The target is a DUF1883 domain-containing protein from Coriobacteriia: MTQDHGPDGRDWNMREVEYDLGVAGPGQSIVITITRSVAVKIMDHENYELYKTDEDCSAFSGRLTSSPYRFKLPREAQWHVIINPNTYSGTAEFNVRLIEDSVLDS

The starting design is an 83-residue minibinder: MTKKEFVMIIQSLRPNGLDGRLREEIYKRLEKLDPKLFKKVKKLRNILLPPGNKYGPTIPVVKIEGELIKLAEKAFELLEANN

Here is the predicted structure of the unmutated complex.
Amino acid sequence: MTQDHGPDGRDWNMREVEYDLGVAGPGQSIVITITRSVAVKIMDHENYELYKTDEDCSAFSGRLTSSPYRFKLPREAQWHVIINPNTYSGTAEFNVRLIEDSVLDS
Amino acid sequence: MTKKEFVMIIQSLRPNGLDGRLREEIYKRLEKLDPKLFKKVKKLRNILLPPGNKYGPTIPVVKIEGELIKLAEKAFELLEANN
């Protein structure tokens, strides 16, 4: 399979960006800031390893269209965020952080 | 347009950029030729890429992405055959 190029020959193939946030859980939130819409998957480590080997796994999945976006952690796990800025043209900038809920709720 | 580029456009996030315009053109052609396939592609895309809020329970992302890719490839072949 040859390298993919866009209609005018430009290389517009963009890769997923992965964030390993370590062990975190209730009382913390993942906060994502974006400059353009991106696809986001959020999963625990078990599902991340399945994802990387292209095996059935479960994840939260969606398109972020506003910033900042807050995902409250539902349980203790090693959490991974996977951002896909999959777009034919243009670039996206984004930031992913773990923040204590007490800081965000004040 | 290659098959890979076509699939990428179907999966693309942008509603109003070049990607969005190309996807809308693809959708118009596909709807005319195979409305059932058109509806399935849109449905799976909407499951994978709902607007940014928490979706629970989790979804089987690899399975659904795989199915969307297969349907997009089928759409490409259909549109190429009827170009």

The site centres on the target strand from Phe60 to Leu64 and nearby strand residues, including Ala39, Lys41 and Tyr69. Around them lie the target's helical Tyr51 and loops carrying Thr65 and Tyr88. All structures and binding outcomes here are computational estimates, and none has been measured. Each mutant is compared with its parent, the best design so far.

## P51R

Q: The binder's loop residue Pro51 only grazes target Arg63. What happens to predicted affinity when P51R is introduced?

A: Predicted affinity falls sharply, and no reliable pose emerges. The new arginine may repel target Arg63, or the loop may need proline's rigidity.

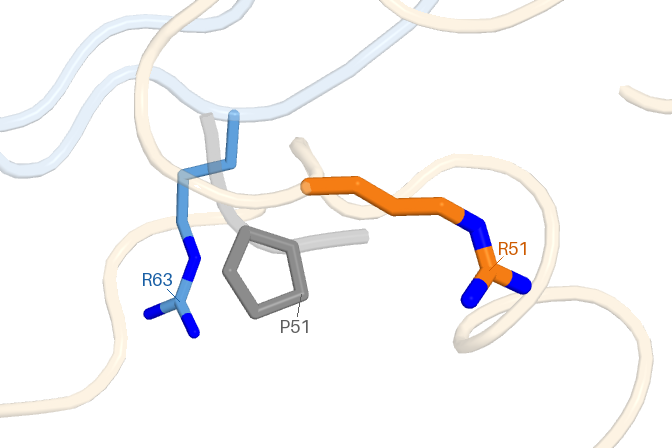
P51R overlaid on the parent's pose near target Arg63, with the old side chain gray, the new one orange and the target blue. Only one of the repeated predictions is pictured each time, with dashes for its possible hydrogen bonds; some don't hold up in repeat predictions, and the text doesn't count them.

## P50A

Q: Next door, binder Pro50 rests on target Gly62 and shares a backbone hydrogen bond with target Arg63. How does P50A affect the modelled bound state?

A: The modelled bound state is destabilised, and the binder's placement becomes uncertain. Alanine could make the same backbone bond, so the ring's packing or stiffness is probably what matters.

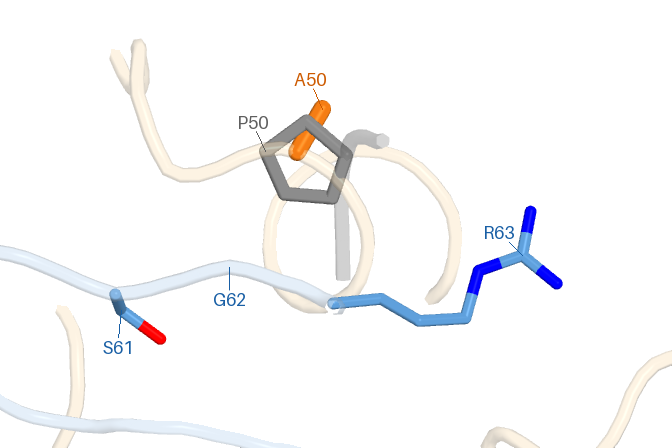
P50A overlaid on the parent's pose beside target Ser61, Gly62 and Arg63.

## E65K

Q: Glu65, in the binder's fourth helix, forms a salt bridge with target Lys41. Claim: E65K is predicted to bind better than the parent. Agree or disagree?

A: Disagree; it is predicted to bind far worse, with no trustworthy pose. Reversing the charge likely turns attraction to target Lys41 into repulsion.

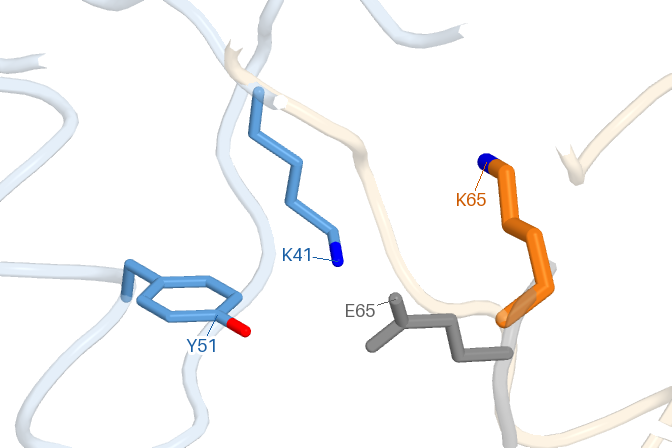
E65K overlaid on the parent's pose near target Lys41 and Tyr51.

## N53F

Q: Binder loop residue Asn53 brushes target Tyr69. Could you tell me whether N53F improves predicted affinity?

A: No, predicted affinity drops steeply, and the mutant cannot be placed with confidence. The faint original contact does not explain this, though a bulky ring may fit the loop poorly.

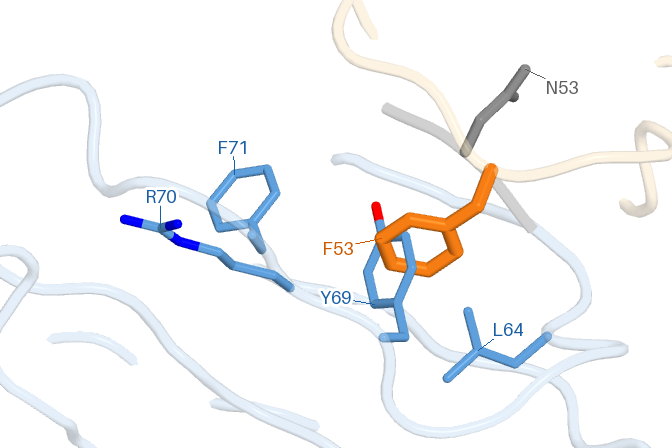
N53F overlaid on the parent's pose near target Leu64, Tyr69 and Phe71.

## L48K

Q: Leu48, in the binder's third helix, hydrogen-bonds through its backbone to target Ser61. After L48K, is the binder expected to bind more or less avidly?

A: Much less avidly, the prediction suggests, and no dependable pose appears. Lysine has the same backbone, so perhaps leucine's hydrophobic side chain helps hold this segment in position.

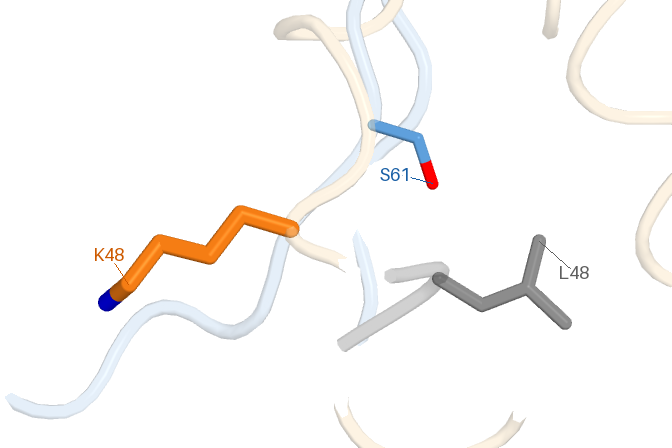
L48K overlaid on the parent's pose beside target Ser61.

## Y55I

Q: Binder loop residue Tyr55 makes only glancing contact with target Phe60. Does Y55I reduce predicted affinity?

A: No, it raises predicted affinity greatly. Ile55 nestles against target Val40, Phe60, Ser61, Leu64, Tyr69 and Phe71, and its backbone hydrogen-bonds to Tyr69. A compact, branched hydrocarbon probably fits this largely hydrophobic patch better than tyrosine's long, polar-tipped ring.

Nearby, binder Leu48, Leu49 and Asn53 gain contacts with target Gly62, Arg63 and Thr65, respectively, while binder Pro50 and Thr58 lose some packing. This mutant becomes the parent.

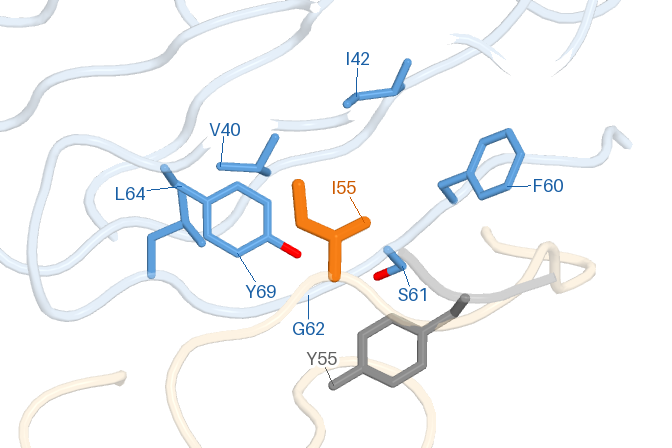
Y55I, with the earlier binder overlaid on the mutant's pose, among target Val40, Phe60, Leu64 and Tyr69.

## N53D

Q: Binder Asn53 now hydrogen-bonds to the backbone of target Thr65 and Ser66, and to the Ser66 side chain. What happens to predicted affinity with N53D?

A: Predicted affinity falls a long way. Asp53 keeps those bonds and packs against target Leu64, Thr65 and Ser66, but binder Leu13 loses its packing on target Arg63, and binder Leu48 its bond to target Gly62. The local contacts do not explain the drop; partly burying a charge may be costly.

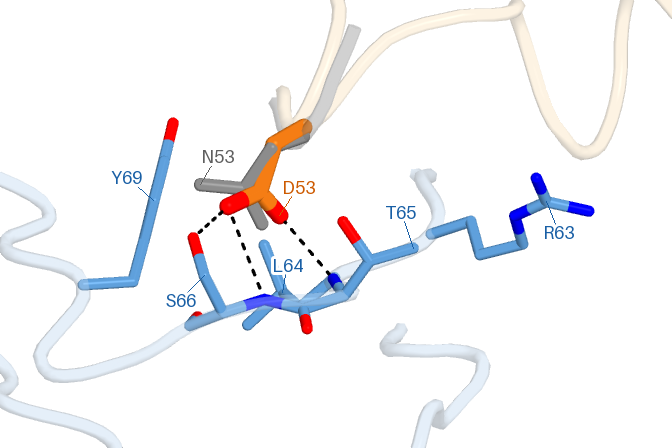
N53D beside target Leu64, Thr65 and Ser66.

## V61A

Q: Val61, in the binder's fourth helix, sits against target Lys41, Tyr51 and Ala59 and shares a backbone hydrogen bond with target Cys57. How would you characterise the effect of V61A on the modelled bound state?

A: It is strongly destabilised in the model. Ala61 keeps the backbone bond and still touches target Lys41, but no longer reaches Tyr51 or Ala59. A lone methyl group probably leaves this hollow underfilled.

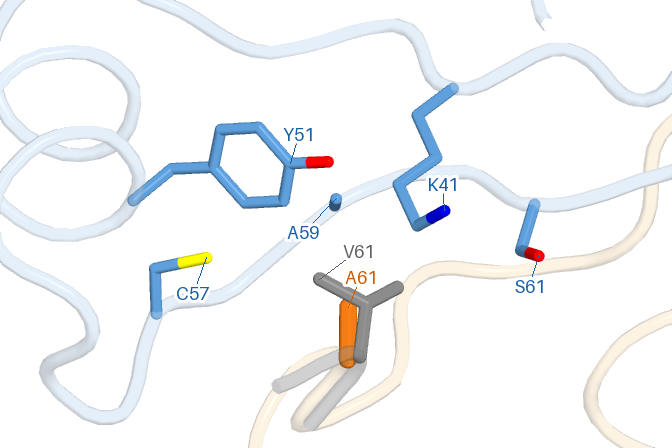
V61A among target Lys41, Tyr51, Cys57 and Ala59.

## V61R

Q: Take the same binder valine, lodged against target Lys41, Tyr51 and Ala59. Claim: V61R is a better predicted binder than the parent. Agree or disagree?

A: Disagree; predicted binding is far worse, and the pose is uncertain. Arginine is likely too long, and it brings positive charge towards target Lys41. Taken with alanine, this suggests a space suited to valine's size.

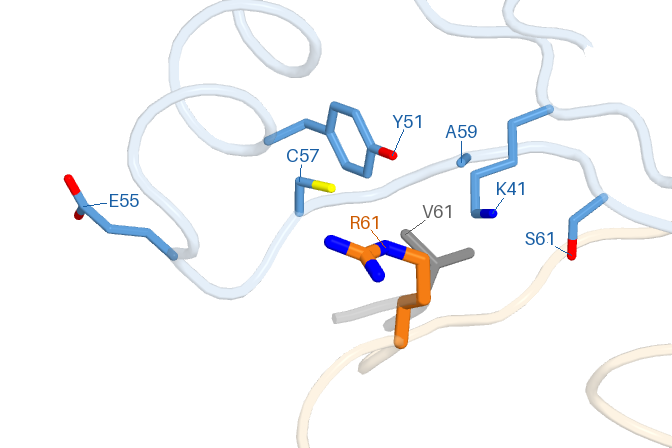
V61R near target Lys41, Tyr51, Glu55 and Ala59.

## K54Y

Q: Binder loop residue Lys54 pairs its backbone with that of target Arg63. Would you kindly tell me whether K54Y improves computed affinity?

A: No, computed affinity drops. Tyr54 keeps the backbone bond but adds no contact of its own. Although binder Leu49 gains packing on target Gly62, binder Leu13 loses hold of target Arg63, so the cost may be indirect.

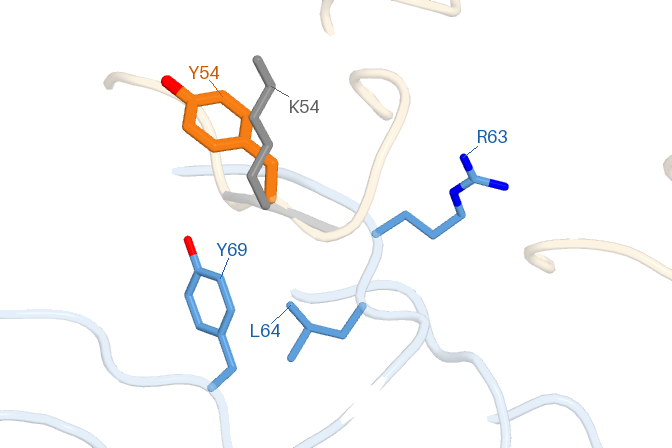
K54Y near target Arg63, Leu64 and Tyr69.

## G52Q

Q: In the parent, binder loop residue Gly52 scarcely meets target Arg63. After G52Q, should we expect more or less avid binding?

A: Less avid, by the prediction. Gln52 engages the target no further, and binder Leu48 loses its backbone bond to target Gly62. Glycine may permit a turn that glutamine strains.

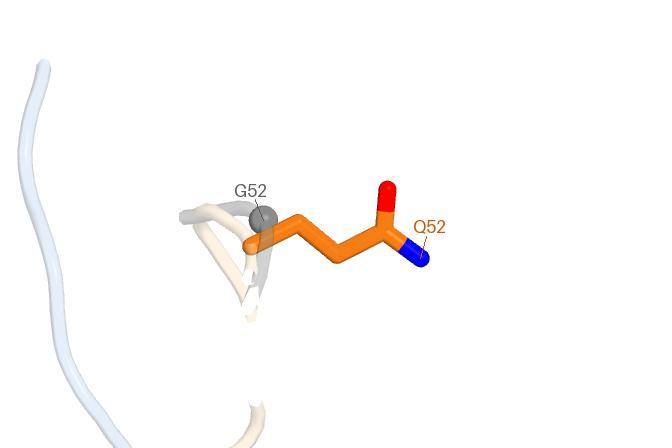
G52Q, with no target residue near enough to be drawn.

## P50N

Q: Binder Pro50 now only skims target Ser61 and Gly62. Does P50N reduce predicted affinity?

A: Yes, predicted affinity is greatly reduced. Asn50 finds no lasting contact, the binder shifts, and its Leu13 loses contacts with target Val38, Arg63 and Asn86. With alanine also unfavourable, proline's likely job here is to shape the loop.

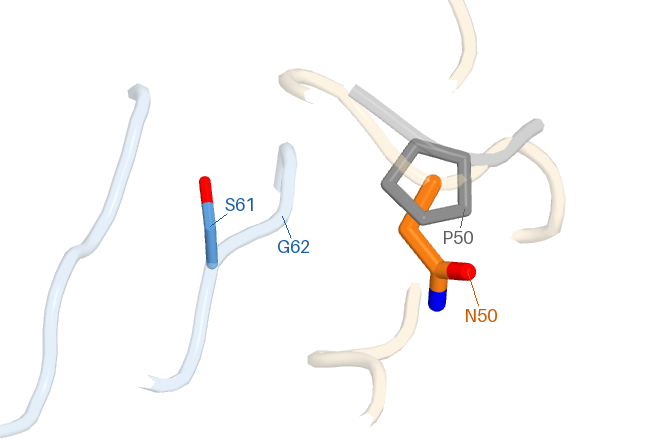
P50N beside target Ser61 and Gly62.

## N53Y

Q: Return to binder Asn53 and its hydrogen bonds with target Thr65 and Ser66. What happens to computed affinity when N53Y is introduced?

A: Computed affinity falls. Tyr53 leans on target Thr65 but gives up the hydrogen bonds. Together with phenylalanine and aspartate, it suggests that this position prefers a small, neutral, polar side chain.

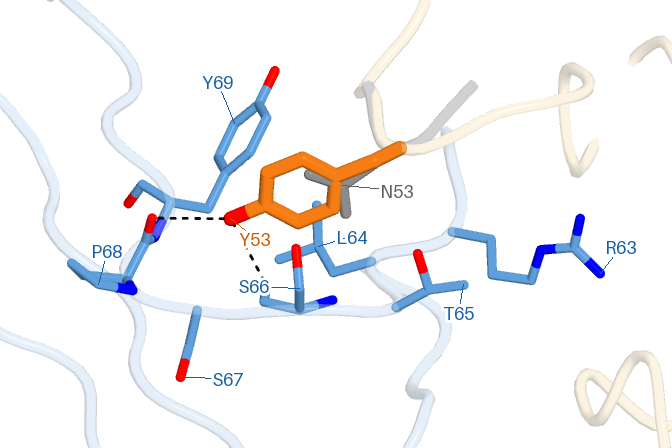
N53Y near target Thr65, Ser66 and Tyr69.

## L49K

Q: Binder loop residue Leu49 lies against target Arg63. How would you describe the impact of L49K on the modelled bound state?

A: The modelled bound state is severely destabilised. Lys49 still touches target Arg63 but sets one positive charge beside another, and binder Leu48 loses its backbone bond to target Gly62. Repulsion is the likely cause.

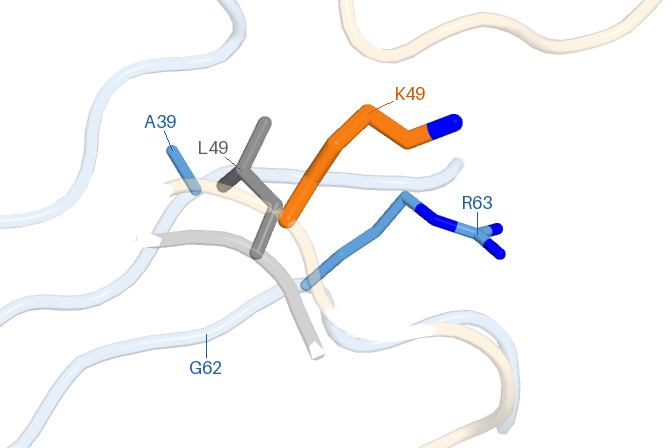
L49K near target Ala39, Gly62 and Arg63.

## L13P

Q: Leu13, in the loop after the binder's first helix, touches target Ser37, Val38, Ala39, Arg63 and Asn86, and its backbone hydrogen-bonds to the last two. Claim: L13P is predicted to outbind the parent. Agree or disagree?

A: Agree, it is predicted to bind better. Pro13 keeps the packing on target Ser37, Val38 and Ala39 and adds Thr87, while letting go of Arg63 and Asn86. Binder Pro15 now meets target Thr65, and binder Asp19 gains hydrogen bonds to the backbone of target Tyr88 and Ser89. Proline may fix the loop in a shape that positions these neighbours well. This mutant, which retains Y55I, becomes the parent.

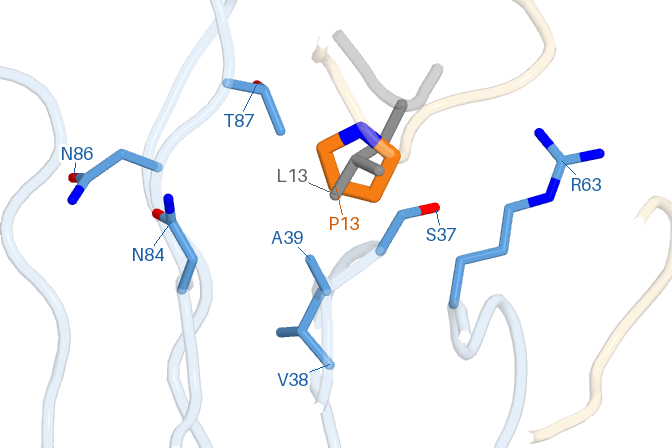
L13P among target Ser37, Val38, Ala39, Arg63, Asn86 and Thr87.

## P60L

Q: Binder loop residue Pro60 lightly touches target Asp56 and Cys57. May I ask whether P60L improves predicted affinity?

A: No, predicted affinity drops. Leu60 packs against target Asp56 and bonds to the Cys57 backbone, and other contacts appear too. However, binder Leu48 loses its bonds to target Ser61 and Gly62, and binder Ile55 parts from target Phe71. The gains apparently fail to repay losses at the centre of the site.

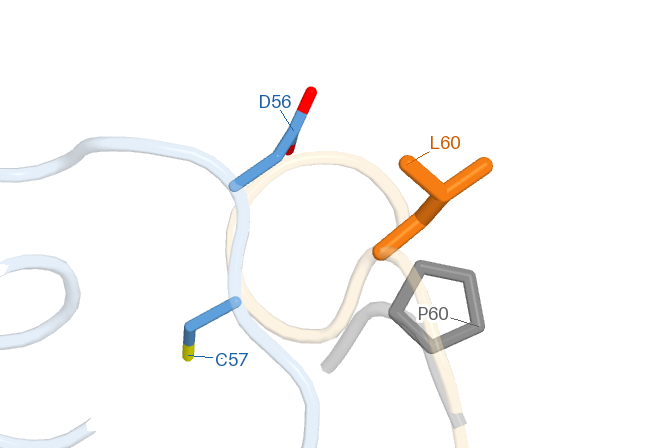
P60L beside target Asp56 and Cys57.

## K4N

Q: Lys4, in the binder's first helix, forms a salt bridge with target Asp11. After K4N, is modelled binding more or less avid?

A: Apparently neither; modelled binding looks about the same, and the parent stays. Asn4 makes no consistent target contact, so the bridge probably contributes little, as is common for ion pairs exposed to water.

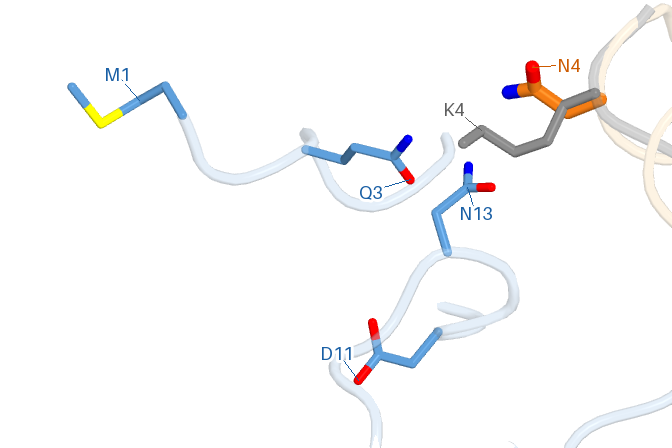
K4N near target Asp11 and Asn13.

## R14G

Q: Binder loop residue Arg14 hydrogen-bonds to target Ser89 and sits near the like-charged target Arg36. Does R14G reduce predicted affinity?

A: No, it leaves predicted affinity roughly as it is, and the parent is kept. Gly14 only grazes target Ser37 and Arg63, while binder Pro13, Leu18 and Leu49 pick up contacts. These gains and the relief from repulsion may offset the lost hydrogen bond.

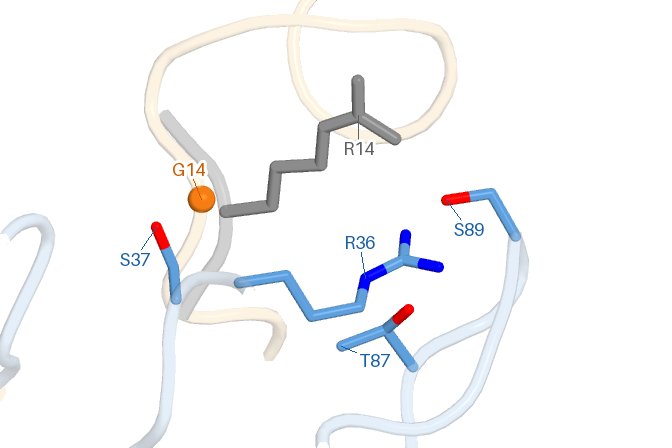
R14G near target Arg36, Ser37 and Ser89.

## The design and its target

The best design of the series carries the substitutions Y55I and L13P. Its interface is modelled with confidence, and it is predicted to bind far better than the start.

Its sequence is: MTKKEFVMIIQSPRPNGLDGRLREEIYKRLEKLDPKLFKKVKKLRNILLPPGNKIGPTIPVVKIEGELIKLAEKAFELLEANN

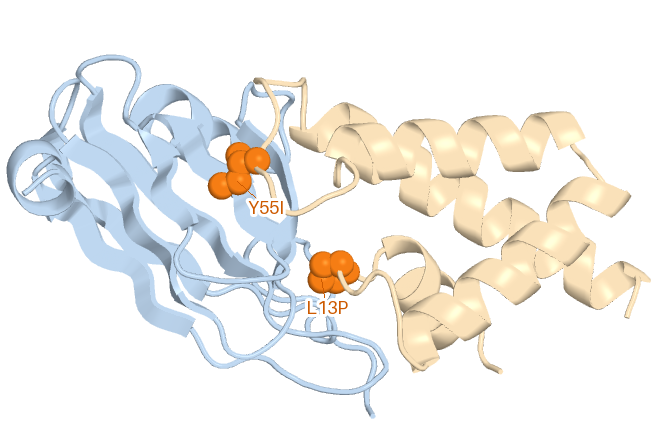
The whole final complex, with the target pale blue, the binder pale orange and the Y55I and L13P side chains as orange spheres.

The predictions favour a binder whose stretch from Leu48 to Val61 makes backbone hydrogen bonds along target Cys57 to Arg63, anchored by compact hydrophobic side chains. Binder Ile55 suits the patch around target Phe60, Leu64 and Tyr69, and binder Val61 fits against target Lys41, Tyr51 and Ala59. They also favour an acid at binder position 65 facing target Lys41, a neutral asparagine at 53 beside target Thr65 and Ser66, and a proline at 13 against target Ser37 to Ala39.

By the same predictions, the binder should keep Pro50, Pro51, Gly52 and Pro60, which probably shape its loop, while Lys4 and Arg14 each tolerate the substitution tried. The changes to avoid are positive charge at binder positions 48, 49, 51, 61 or 65, an acid at 53, aromatic rings at 53 to 55, and a side chain smaller than valine at 61.